# Mutations in a nanobody modelled against an SGNH hydrolase-type esterase domain-containing protein

The target, a protein from the PVC group, had the sequence: MIGTNNAGSSPADDIAAGVEAIVAELRKRLPESDILLLGVFPRSEKPDATREKLQKVNARIAKLDGGKVHYLDIGKAFLQEDGTISKEIMPDFLHLSPKGYELWAEAIEPSLSKLVDEKS

The starting nanobody, numbered sequentially rather than by an antibody scheme, was: QVQLAETGGGLVQPGGARTLSCAASESPSRIFRMGWYRQAPGKPRELVAEIYRFGTTRYGDSLKGRFTISRDNAANTVNLQMNNLAPEDTALYYCNALIYGRHTLERYWGQGTQVTVSS

All structures and binding outcomes were predictions drawn from modelled interfaces, not measurements.

## F54L/T104Y

In simulations of the complex, F54L/T104Y was predicted to bind less favorably than the starting design, which remained the reference. In CDR2, leucine kept F54's contacts with target E106 but no longer reached E109. In CDR3, Y104 lay against target D73 without threonine's hydrogen bond to its backbone. Either loss could have been responsible.

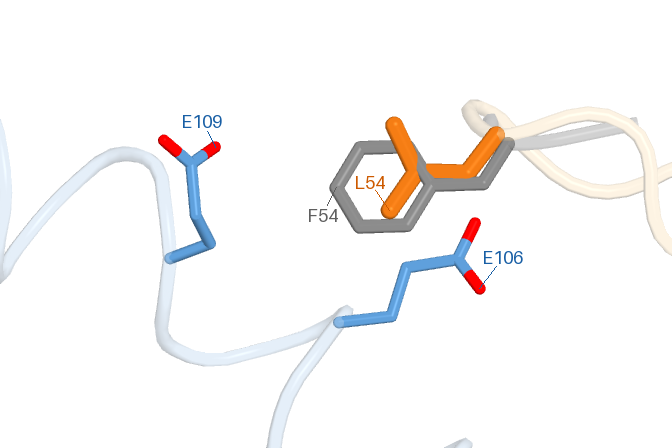
F54L beside target E106 and E109, with the old side chain gray, the new one orange and target residues blue. In every panel, a dashed line is a polar contact in that particular model; a bond that most other predictions lack is treated as absent in the text.

## R102Y/T104S

With R102Y/T104S, predicted binding improved, and this variant became the reference. In CDR3, R102 had only grazed target Y71, whereas tyrosine hydrogen-bonded to D65 in a target loop, as did the neighboring binder H103. S104 rested on target D73 without the former hydrogen bond. The bonds to D65 may have outweighed this and other nearby losses.

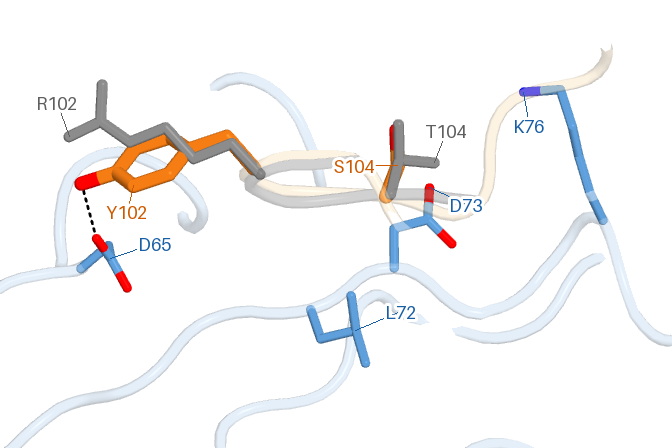
R102Y/T104S with target D65, L72, D73 and K76.

## R53S/H103Y

The predicted effect of R53S/H103Y was to weaken binding greatly. The variant could not be placed reliably, leaving only the old contacts as evidence. R53 in CDR2 had formed a salt bridge with target E109 and lain across E106 and P110, a span serine could hardly cover. H103 in CDR3 had fitted against target D65 and Y71, where tyrosine may have been too large.

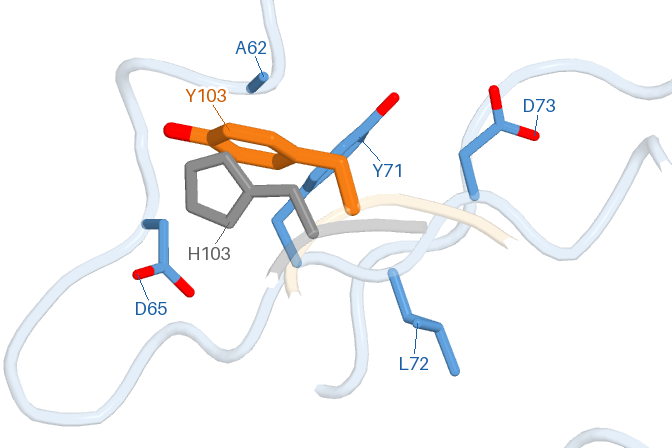
H103Y laid onto the reference pose, with target A62, D65, Y71, L72 and D73.

## F54R/R107Y

F54R/R107Y made the modelled nanobody bind about as well as before and was not retained. R54 preserved the contacts with target E106 but lost E109, forming no salt bridge with either acid. In CDR3, Y107 sat against target K76, which arginine had only brushed, so a loss and a gain may have cancelled.

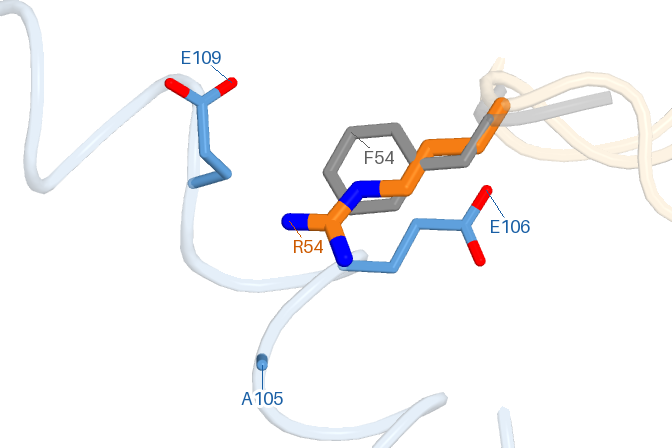
F54R with target A105, E106 and E109.

## R53T/L98F

The R53T/L98F variant was predicted to bind far less favorably than the reference, and no dependable pose emerged. Threonine removed the positive charge paired with target E109, while phenylalanine enlarged a CDR3 side chain already touching target K76. Their contributions could not be separated.

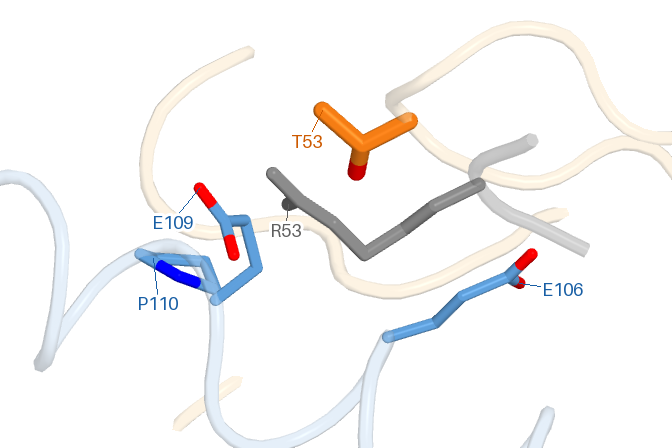
R53T with target E106, E109 and P110.

## Y100F/Y102M

Relative to the reference, computed binding deteriorated sharply with Y100F/Y102M. In CDR3, F100 still lay on target A107 and P110, but lost contact with L72 and lacked the hydroxyl that had bonded to the A107 backbone. M102 made no hydrogen bond to target D65, and binder H103 lost its own. Nonpolar side chains apparently could not replace these polar links.

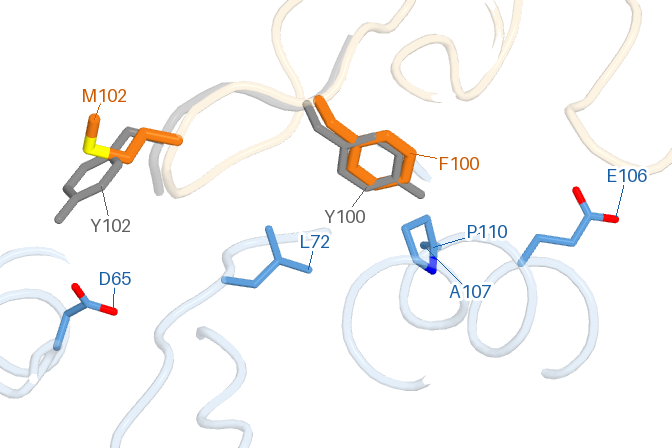
Y100F/Y102M with target D65, L72, E106, A107 and P110.

## L98F/R107F

What L98F/R107F did to predicted binding was weaken it severely. F98 rested on target K76 as leucine had, and F107 found no lasting partner. Elsewhere in CDR3, Y100 and S104 lost their packing on target L72 and D73, respectively. This suggested a disturbed loop, although the contacts did not fully explain so large a decline.

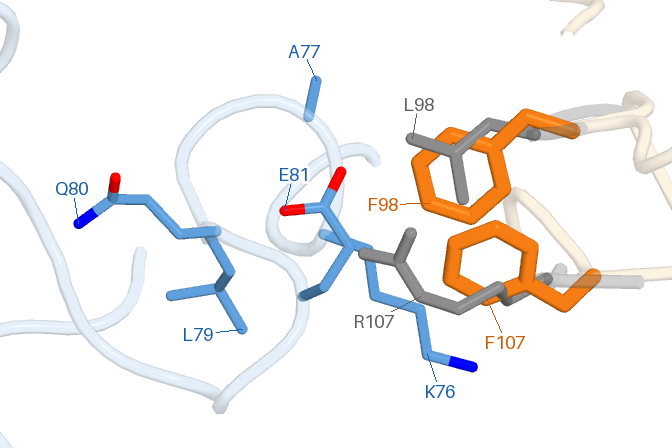
L98F/R107F with target K76, A77, L79, Q80 and E81.

## R33Q/Y52T

R33Q/Y52T was predicted to make the nanobody bind better, and both mutations were carried forward. In CDR2, Y52 had leaned on target L103; the smaller threonine instead hydrogen-bonded to E106 on the same helix. Binder T56 also bonded to that glutamate and touched target K99, as though the loop had settled closer. In CDR1, Q33 made no stable contact, but removing a positive charge near target K76 may have helped.

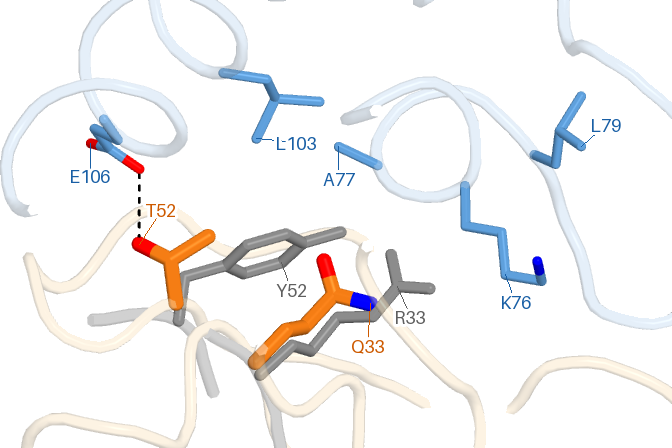
R33Q/Y52T with target K76, A77, L79, L103 and E106.

## T52Y/S104T

The T52Y/S104T variant was computed to bind less favorably than the new reference. Both mutations restored starting residues. Y52 exchanged the hydrogen bond to target E106 for packing on L103, and T104 regained its bond to the target D73 backbone. Binder R53 and F54 recovered backbone bonds to target E106, but these apparently did not compensate.

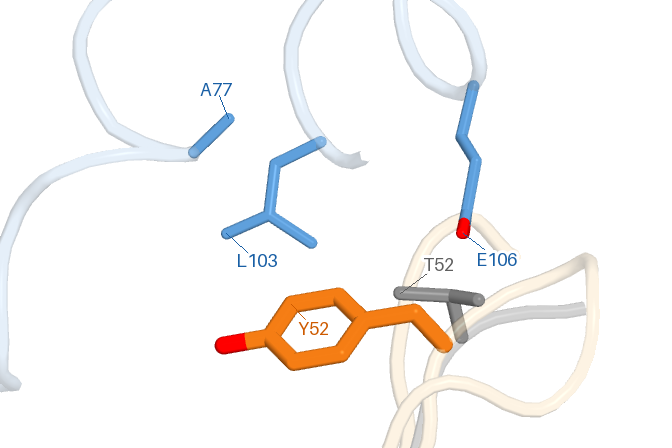
T52Y with target A77, L103 and E106.

## R58N/Y102E

Modelled binding improved with R58N/Y102E, which became the reference. In the preceding model, R58 of CDR2 had lain against target I89, and Y102 had only skimmed target D65 and Y71. Both replacements made little contact, binder H103 lost its bond to target D65, and binder S104 eased off target D73. The contacts did not explain the gain.

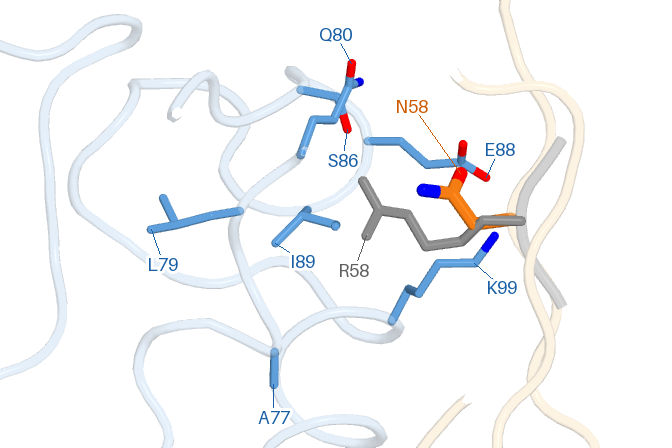
R58N with nearby target residues, including E88, I89 and K99.

## T56H/H103R

The computed effect of T56H/H103R was to weaken binding. H56 in CDR2 kept a hydrogen bond to target E106 and added packing, while R103 formed a salt bridge with target D65. However, the H103 bond to the target Y71 backbone disappeared, as did framework L47's contact with target Q80. The larger side chains may have fitted less well despite the favorable charge pair.

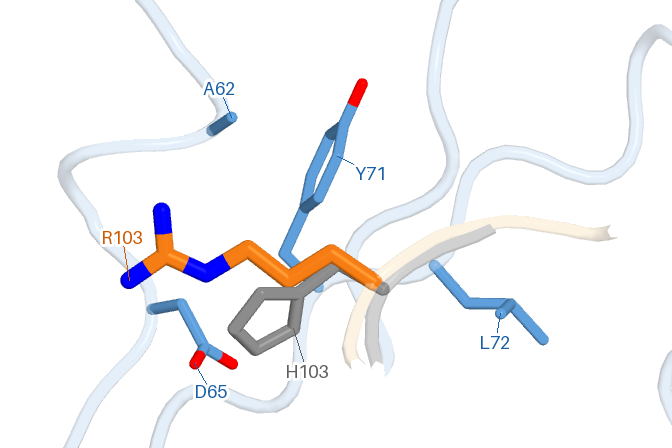
H103R with target A62, D65, Y71 and L72.

## F54N/Y100F

F54N/Y100F made the nanobody bind worse in the model. N54 no longer covered target E109, and the adjacent binder R53 lost its salt bridge to that residue, suggesting that the ring had supported the pair. F100 again gave up the bond to the target A107 backbone and the contact with target L72.

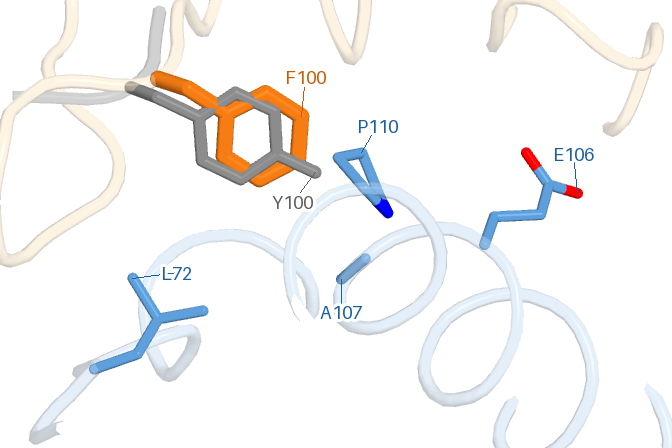
Y100F with target L72, E106, A107 and P110.

## F32I/S104I

In the simulated complex, F32I/S104I was predicted to bind far less favorably than the reference. F32 in CDR1 had bridged two target helices, touching A77 on one and E106 and A107 on the other; isoleucine reached only A107. I104 added packing on target D73, but a hydrophobic, branched side chain may have suited that acidic neighbor poorly.

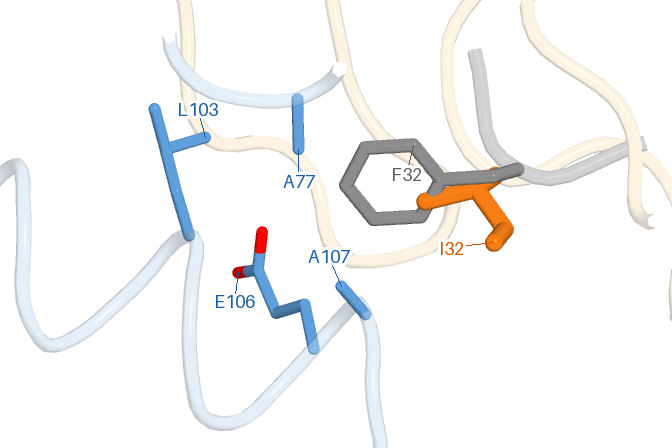
F32I with target A77, L103, E106 and A107.

## T52Y/Y100F

With T52Y/Y100F, predicted binding deteriorated greatly. Y52 returned to target L103, and neither it nor binder T56 hydrogen-bonded to target E106. F100 once more lacked the bond to the target A107 backbone. Losing polar anchors from both CDR2 and CDR3 on one helix plausibly explained the size of the effect.

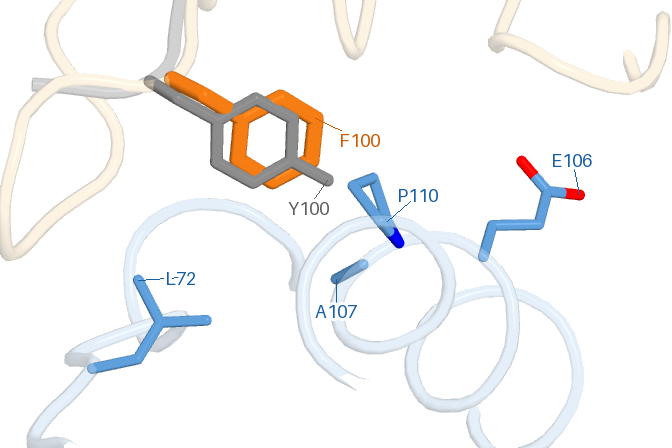
Y100F among target L72, E106, A107 and P110.

## F32W/N58D

What F32W/N58D did to modelled binding was weaken it greatly. W32 kept phenylalanine's contacts and added target L103, yet its bulk may have shifted the nanobody, since framework L47 left target Q80. D58 formed a salt bridge with target K99 but also approached target E88, where like charges would be expected to repel.

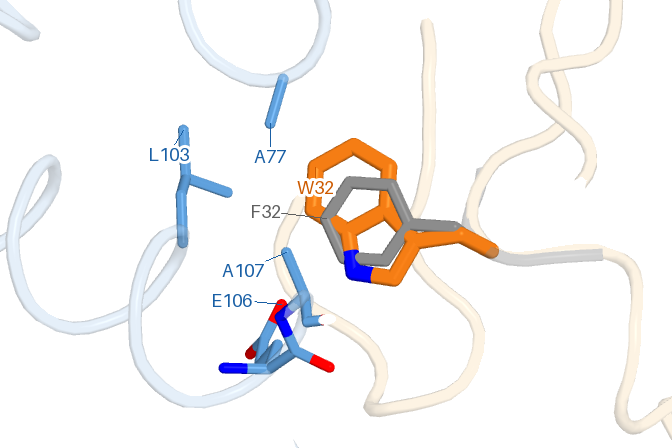
F32W with target A77, L103, E106 and A107.

## F32I/Y100W

F32I/Y100W was predicted to make the nanobody bind far worse, and its placement was uncertain. Isoleucine removed the ring spanning target A77, E106 and A107. Tryptophan, bulkier than tyrosine and without its hydroxyl, probably could not reproduce the fit against target L72, A107 and P110.

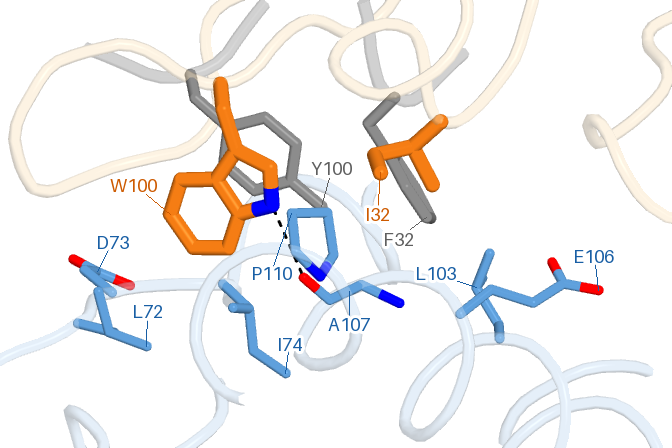
F32I/Y100W with surrounding target residues, including L72, E106, A107 and P110.

## L98N/S104T

The L98N/S104T variant was predicted to bind less favorably than the reference. N98 replaced packing on target K76 with a hydrogen bond to its backbone, and T104 bonded to the target D73 backbone. Meanwhile, binder L105 lost its main-chain pairing with target D73 and its packing on I74. The new bonds thus seemed to cost CDR3 part of its alignment with the target strand.

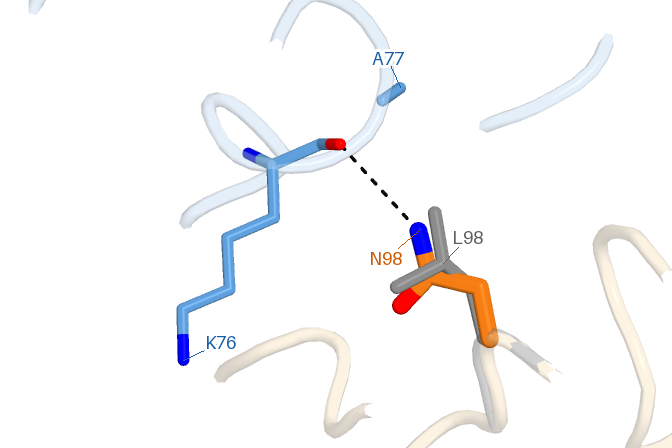
L98N with target K76 and A77.

## The final design and what the target favored

The best design carried R33Q/Y52T/R58N/R102E/T104S and was predicted, with a confidently modelled interface, to bind far better than the starting nanobody. Its sequence was: QVQLAETGGGLVQPGGARTLSCAASESPSRIFQMGWYRQAPGKPRELVAEITRFGTTNYGDSLKGRFTISRDNAANTVNLQMNNLAPEDTALYYCNALIYGEHSLERYWGQGTQVTVSS

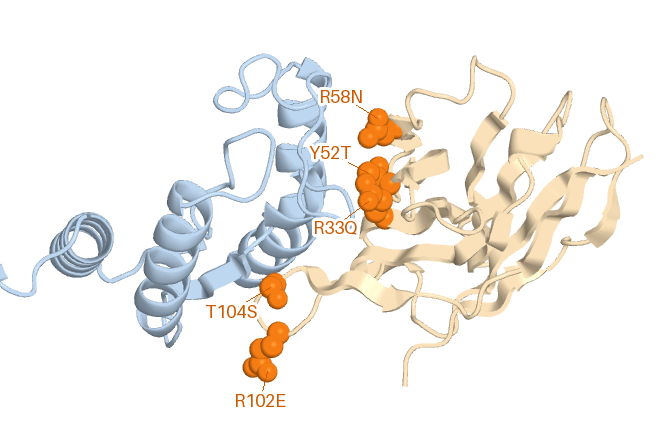
The final complex, with the target pale blue, the binder pale orange and side chains differing from the start as orange spheres.

Because mutations came in pairs, preferences at single positions remained inferences. Around target E106 to P110, the predictions favored a binder with phenylalanine at 32, small hydroxyl-bearing residues at 52 and 56 to bond with target E106, arginine at 53 to pair with target E109, and tyrosine at 100 to reach the target A107 backbone. Binder position 54 suited phenylalanine and appeared to tolerate arginine.

Along target Y71 to K76, they favored binder H103 and L105, whose backbones paired with target D73, together with a small serine at 104 and leucine at 98. Framework Y37, L47 and W109, with CDR3 R107, covered the target loop from L79 to E81. Binder positions 33, 58 and 102 made little contact and accepted polar replacements for arginine.

The predictions disfavored variants that shortened binder R53, removed the Y100 hydroxyl, resized F32, replaced L98, enlarged positions 52, 103 or 104, or put an acid near target E88. Added contacts, even salt bridges, did not by themselves signal better predicted binding.